Substitutions in a minibinder against a DUF3806 domain-containing protein

The starting design is an 85-residue helical minibinder that sits against a mostly helical patch of its target, a DUF3806 domain-containing protein. All structures and binding outcomes here are computed predictions, not measurements.

Target sequence: MNHQKTSTELLEIKSEMIDYALEVGNIFEFELDFSDESIKNVEKILSEIHQEYERTKNEEGLNGIAIQFGFYIMEVIERNHGKAWIERNHESFGENSFPFFWNGATLFPIGWCQKRIFDGSDDNVWIKYQILVLEKRTE

Starting binder: MSAKELAELLIKQEEEGVDPRVFHKTAKAFYKKVKKLPGKENERLARKAKRLAYQMLGGKVVTEWIKSIAKVAREFLKSPGGRNS

Binder helix 3 supplies most of the interface. Its Y54 lies among target F28, I49, L62 and I65, while its L57 rests on target Y20, E23, V24 and I27 and hydrogen bonds through its backbone to target Q68. Binder K50 forms a salt bridge with target E48, binder R47 and R51 pair with target E52, and binder Q55 hydrogen bonds to the target loop at N58 and E60. From helix 2, binder H24, K28, Y31 and K32 meet target N26, I27 and E29.

Each step makes one substitution in the incumbent, meaning the best binder so far.

1. Consider L57D. Relative to the starting design, predicted affinity is sharply lowered. Leucine covers a largely nonpolar patch around target Y20, V24 and I27, whereas the aspartate variant cannot be placed reliably. Burying a negative charge there, next to target E23, is probably costly. L57 stays.

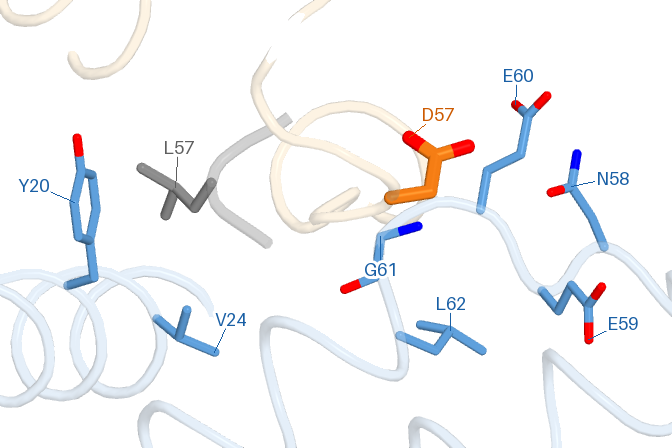
L57D laid onto the earlier design's pose near target Y20, V24 and G61, with the old side chain gray, the new one orange and target residues blue. The close-ups each come from a single predicted structure, whose polar contacts are dashed; the discussion ignores those that don't recur across predictions.

2. Model output for Y54T: impaired binding to the target. Tyrosine spans target F28, I49, L62 and I65, and with threonine there is no dependable binding pose. A short, branched side chain probably cannot reach across this hydrophobic cluster, so the incumbent keeps Y54.

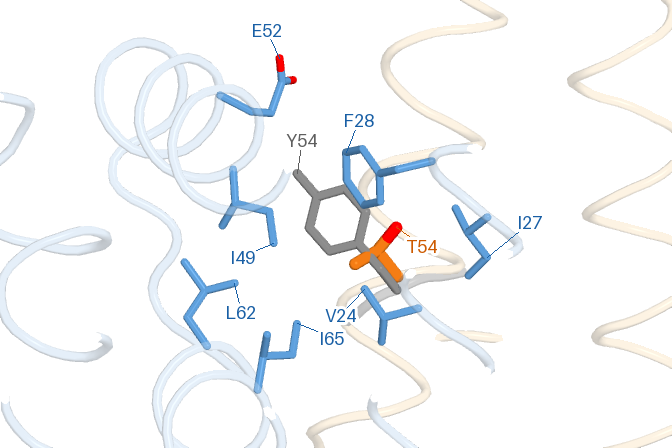
Y54T among target F28, I49, L62 and I65.

3. The predicted binding outlook for G59S is positive. Both residues only graze target G61, while binder Q55 and K60 lose their packing against target E60 and Y20, respectively, so the contacts don't explain the gain. Replacing glycine may make this binder loop less floppy. The S59 variant becomes the incumbent.

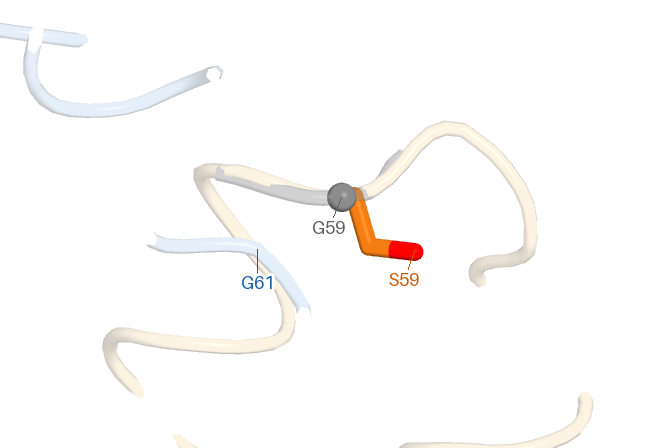
G59S beside target G61.

4. I'd call K48E neutral for predicted binding. This helix 3 position makes no lasting target contact with either residue, which is probably why it tolerates a charge reversal. Some packing shifts elsewhere, with target L62 touching binder Q55 in place of binder Y54, but to no net effect. K48 stays.

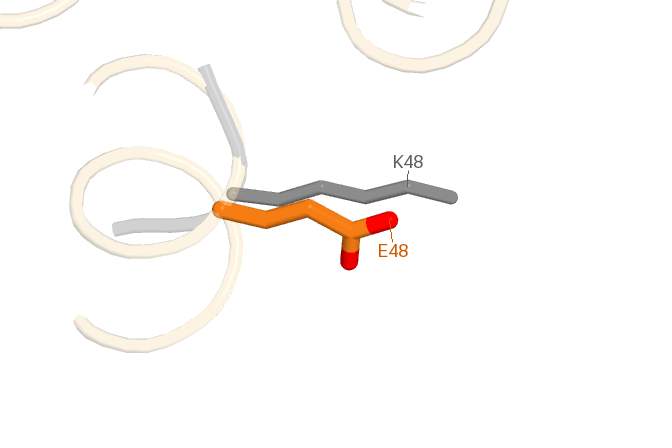
K48E, with no target residue near enough to draw.

5. What happens to predicted binding with Y54W is that it goes down. Tryptophan keeps the incumbent's contacts with target I27, F28, I49, L62 and I65 and also reaches target E52. Binder R47, however, loses its packing and salt bridge with that glutamate. The larger ring may crowd the neighboring charge pair, and it is not kept.

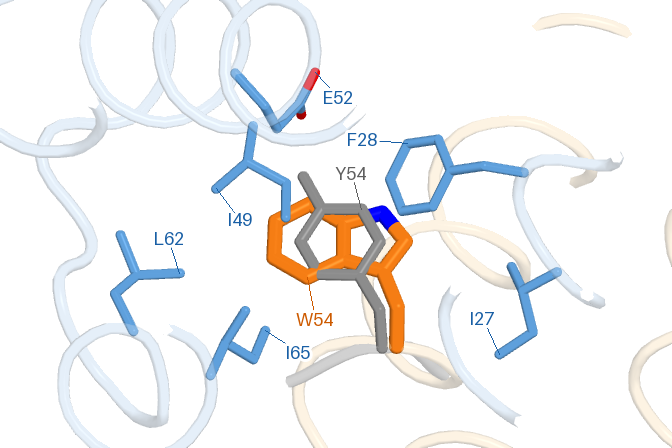
Y54W among target F28, I49, E52, L62 and I65.

6. Consider K50M. Against the incumbent, computed affinity is lowered. Methionine lies on target I27 and F28 as the lysine's carbon chain does, but it cannot form the salt bridge with target E48. New contacts from binder Y31 and Q55 don't make up the difference, suggesting that the charge matters. K50 stays.

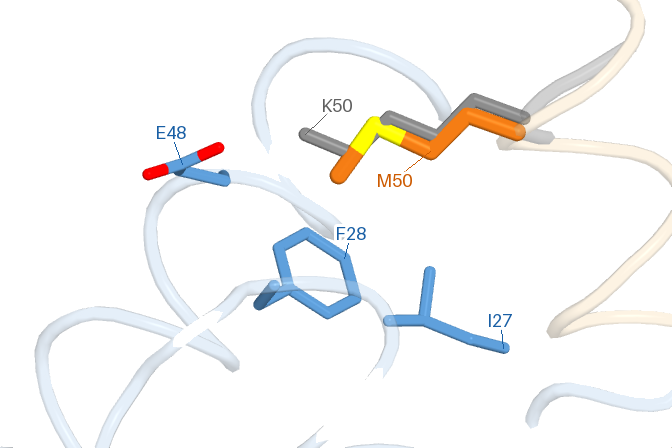
K50M with target I27, F28 and E48.

7. Model output for Y54A: severely impaired binding. Alanine removes the ring that covers the target's hydrophobic cluster, and no trustworthy pose emerges. The penalty is larger than for threonine, consistent with leaving still more of that surface unfilled. The incumbent stands.

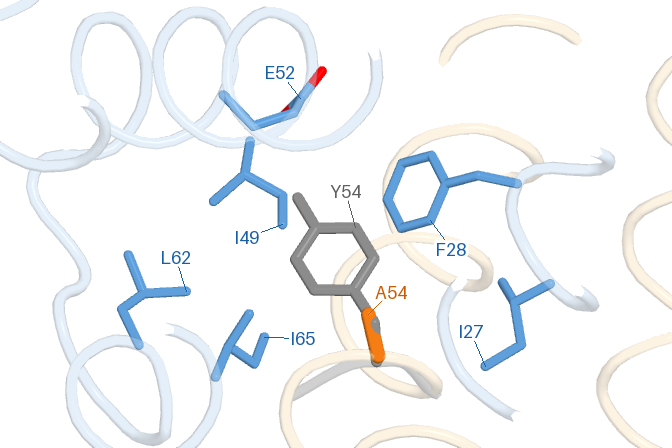
Y54A facing target I27, F28, I49, L62 and I65.

8. For S59H, the computed binding outlook is neutral. Where serine merely brushes target G61, histidine rests against it and hydrogen bonds to target E60. Binder H24 also gains a hydrogen bond to target E23. The extra contacts bring no clear benefit, which fits the idea that replacing glycine is what helps this loop. S59 stays.

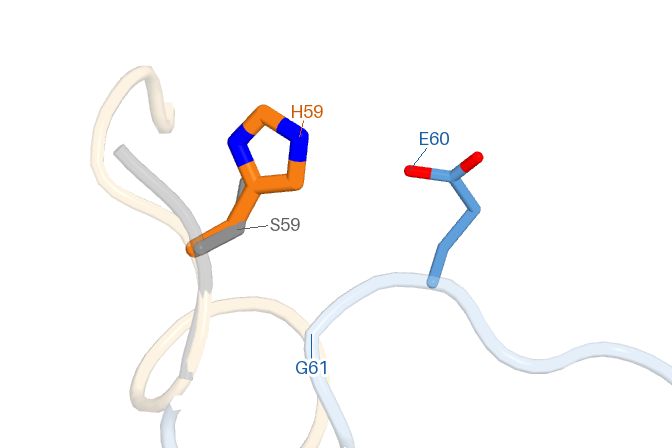
S59H beside target E60 and G61.

9. I'd call Q55N a loser for predicted binding. Glutamine hydrogen bonds to target N58 and the backbone of target E60. Asparagine, one methylene shorter, makes neither bond and only skims the loop, so reach looks like the problem. Binder K28, Y54 and L57 also shed contacts, and Q55 is retained.

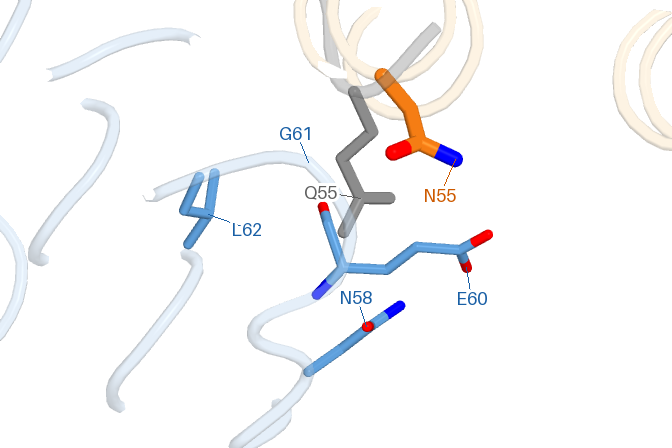
Q55N near target N58, E60, G61 and L62.

10. What happens to modelled binding with L57P is that it drops steeply. Leucine offers both side-chain packing and a backbone hydrogen bond to target Q68, while the proline variant has no convincing pose. Proline lacks leucine's reach and an amide hydrogen, so it may both uncover the patch and distort the end of helix 3. L57 stays.

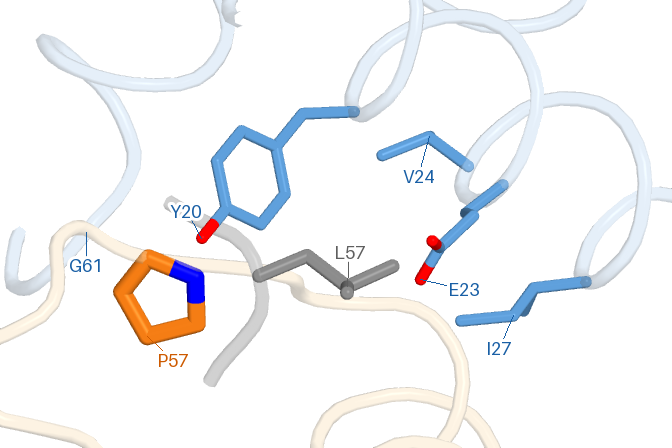
L57P laid onto the earlier design's pose near target Y20, E23, V24 and I27.

11. Consider Q55S. Expected affinity is lower than the incumbent's. Serine keeps the hydrogen bond to the backbone of target E60 but misses target N58. Binder R51 now bonds to the backbone of that loop, giving up its salt bridge with target E52 and its contact with target T56. Both shorter replacements lose the direct bond to target N58, again suggesting that length matters. Q55 stays.

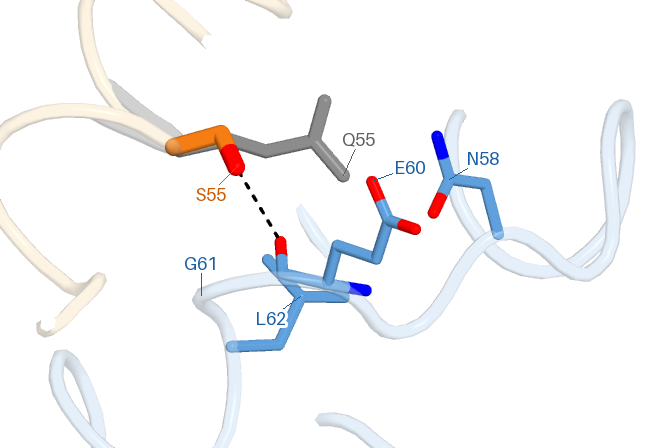
Q55S near target N58, E60, G61 and L62.

12. Model output for R51K: impaired binding. Lysine still touches target E52 and T56, but the salt bridge to that glutamate disappears, as does the one from binder R47. Positive charge alone seems insufficient, and arginine's longer reach and broad guanidinium group probably suit the geometry better. R51 stays.

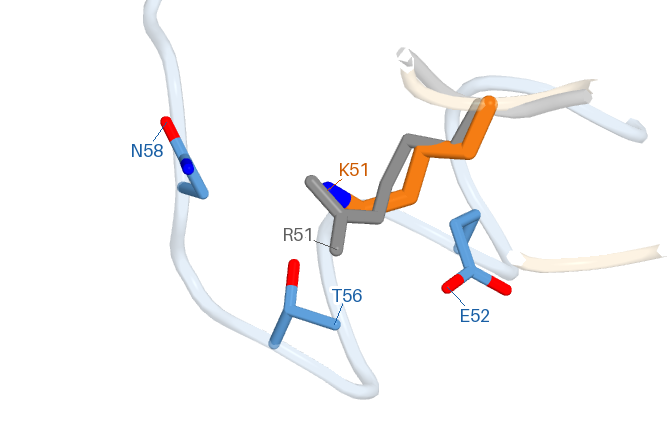
R51K with target E52, T56 and N58.

13. The predicted binding outlook for K28N is strongly positive. In the incumbent, this helix 2 lysine hydrogen bonds to target N26 and its backbone and forms a salt bridge with target E29. Asparagine keeps only the side-chain bond to target N26 and settles against target I27. Binder K32 picks up hydrogen bonds to target N26, and binder Y31 packs against target I27. The shorter residue may let helix 2 seat better, outweighing losses that also include binder R47's salt bridge and binder L57's contact with target I27. N28 joins S59 in the incumbent.

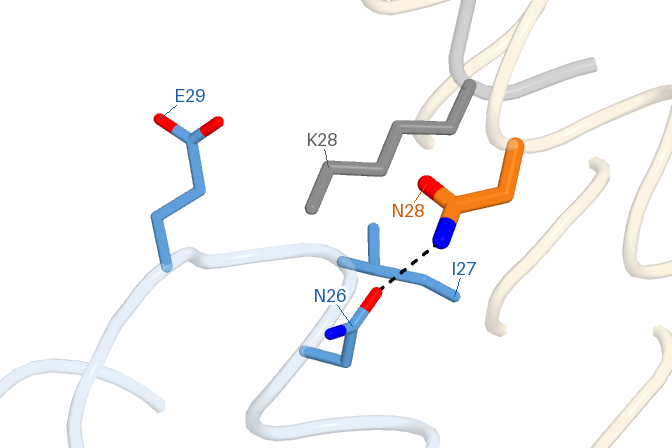
K28N with target N26, I27 and E29.

14. I'd call L57H a heavy loser for predicted binding. Histidine retains contact with target Y20, E23, V24 and Q68 and even adds a hydrogen bond to target E23. Elsewhere, binder N28 loses its hydrogen bond, binder K32 its salt bridge and binder Y54 its contact with target I65. A flat, polar ring probably fits this patch poorly enough to unsettle the wider interface. L57 stays.

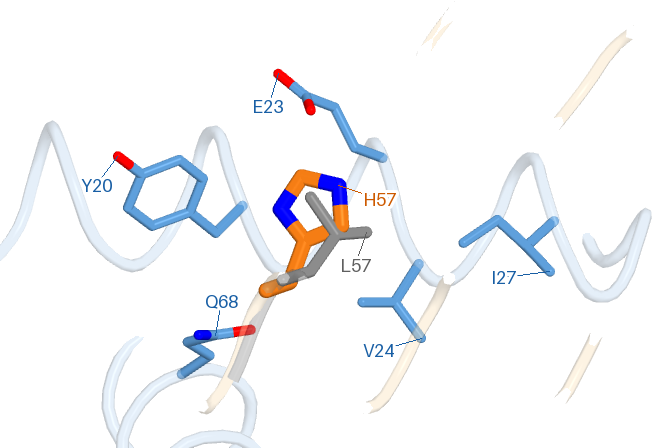
L57H among target Y20, E23, V24, I27 and Q68.

15. What happens to computed binding with W65I is that it goes up substantially. Both residues at this binder helix 4 position touch target E60. With isoleucine, binder Q55 also packs against that glutamate and binder S59 hydrogen bonds to it, although binder K32 loses its salt bridge with target E29. Less bulk may let the target loop nestle closer, but the contacts only partly explain so large a gain. The substitution is carried forward.

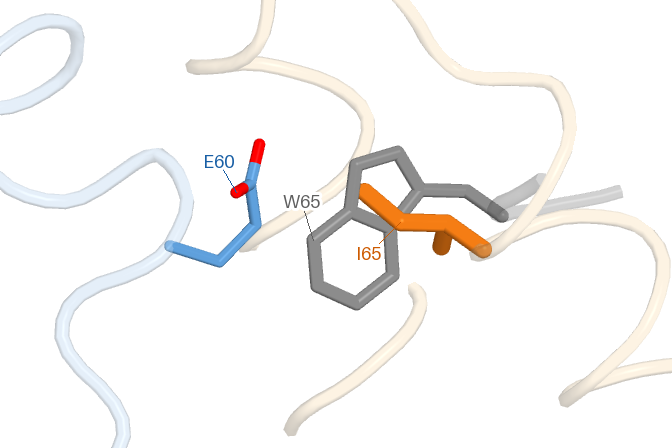
W65I beside target E60.

16. Consider L57H again, now alongside W65I. Predicted affinity is sharply lowered. Histidine hydrogen bonds to target E23 as before, but this time loses leucine's contact with target V24 and the backbone bond to target Q68. Binder R21 gains contacts with target Y20 and E23, while binder R51, Y54 and I65 each lose packing. A large penalty in both backgrounds suggests that histidine itself is the mismatch. The incumbent stands.

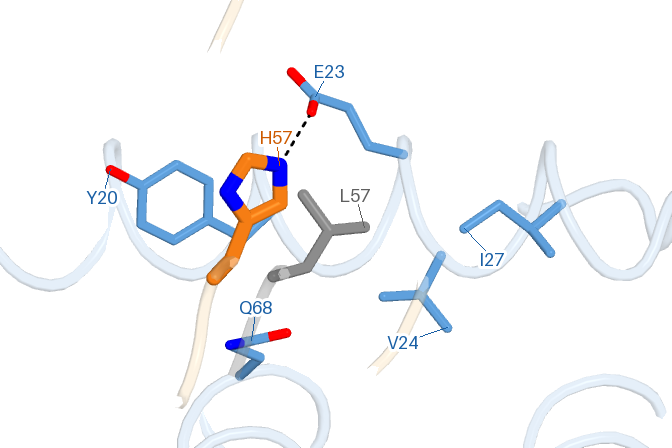
L57H in the W65I background, near target Y20, E23, V24 and Q68.

The top-ranked variant is the one from step 15. It carries K28N, G59S and W65I and is predicted to bind far better than the starting design, with a confidently modelled interface.

Final binder: MSAKELAELLIKQEEEGVDPRVFHKTANAFYKKVKKLPGKENERLARKAKRLAYQMLGSKVVTEIIKSIAKVAREFLKSPGGRNS

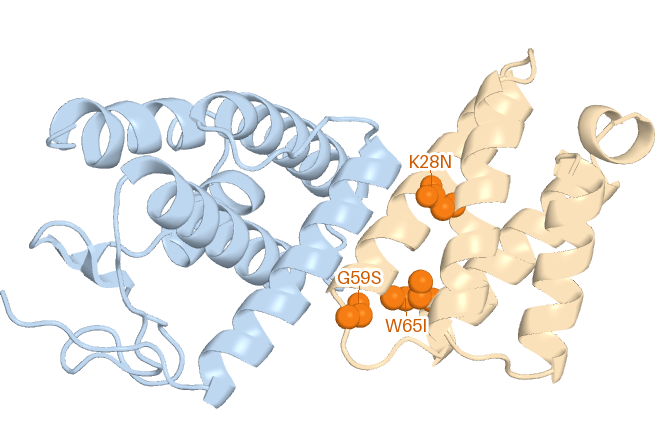
The whole final complex, with the target pale blue, the binder pale orange and side chains that differ from the start as orange spheres.

Against this target, the predictions favor well-fitted hydrophobic anchors on binder helix 3. Position 54 does best with tyrosine against target F28, I49, L62 and I65, with both smaller and larger replacements faring worse. Position 57 does best with leucine against target Y20, E23 and V24. Around those anchors, the predictions favor long polar side chains: binder K50 for target E48, binder R51 for target E52, and binder Q55 for the target loop at N58 and E60.

Toward the edges, they favor asparagine over lysine at binder position 28, isoleucine over tryptophan at 65, and serine or histidine over glycine at 59, while binder position 48 accepts either charge. The changes they disfavor are aspartate, histidine or proline at 57, removing the charge at 50, and shortening 51 or 55, even when the substitution looks conservative.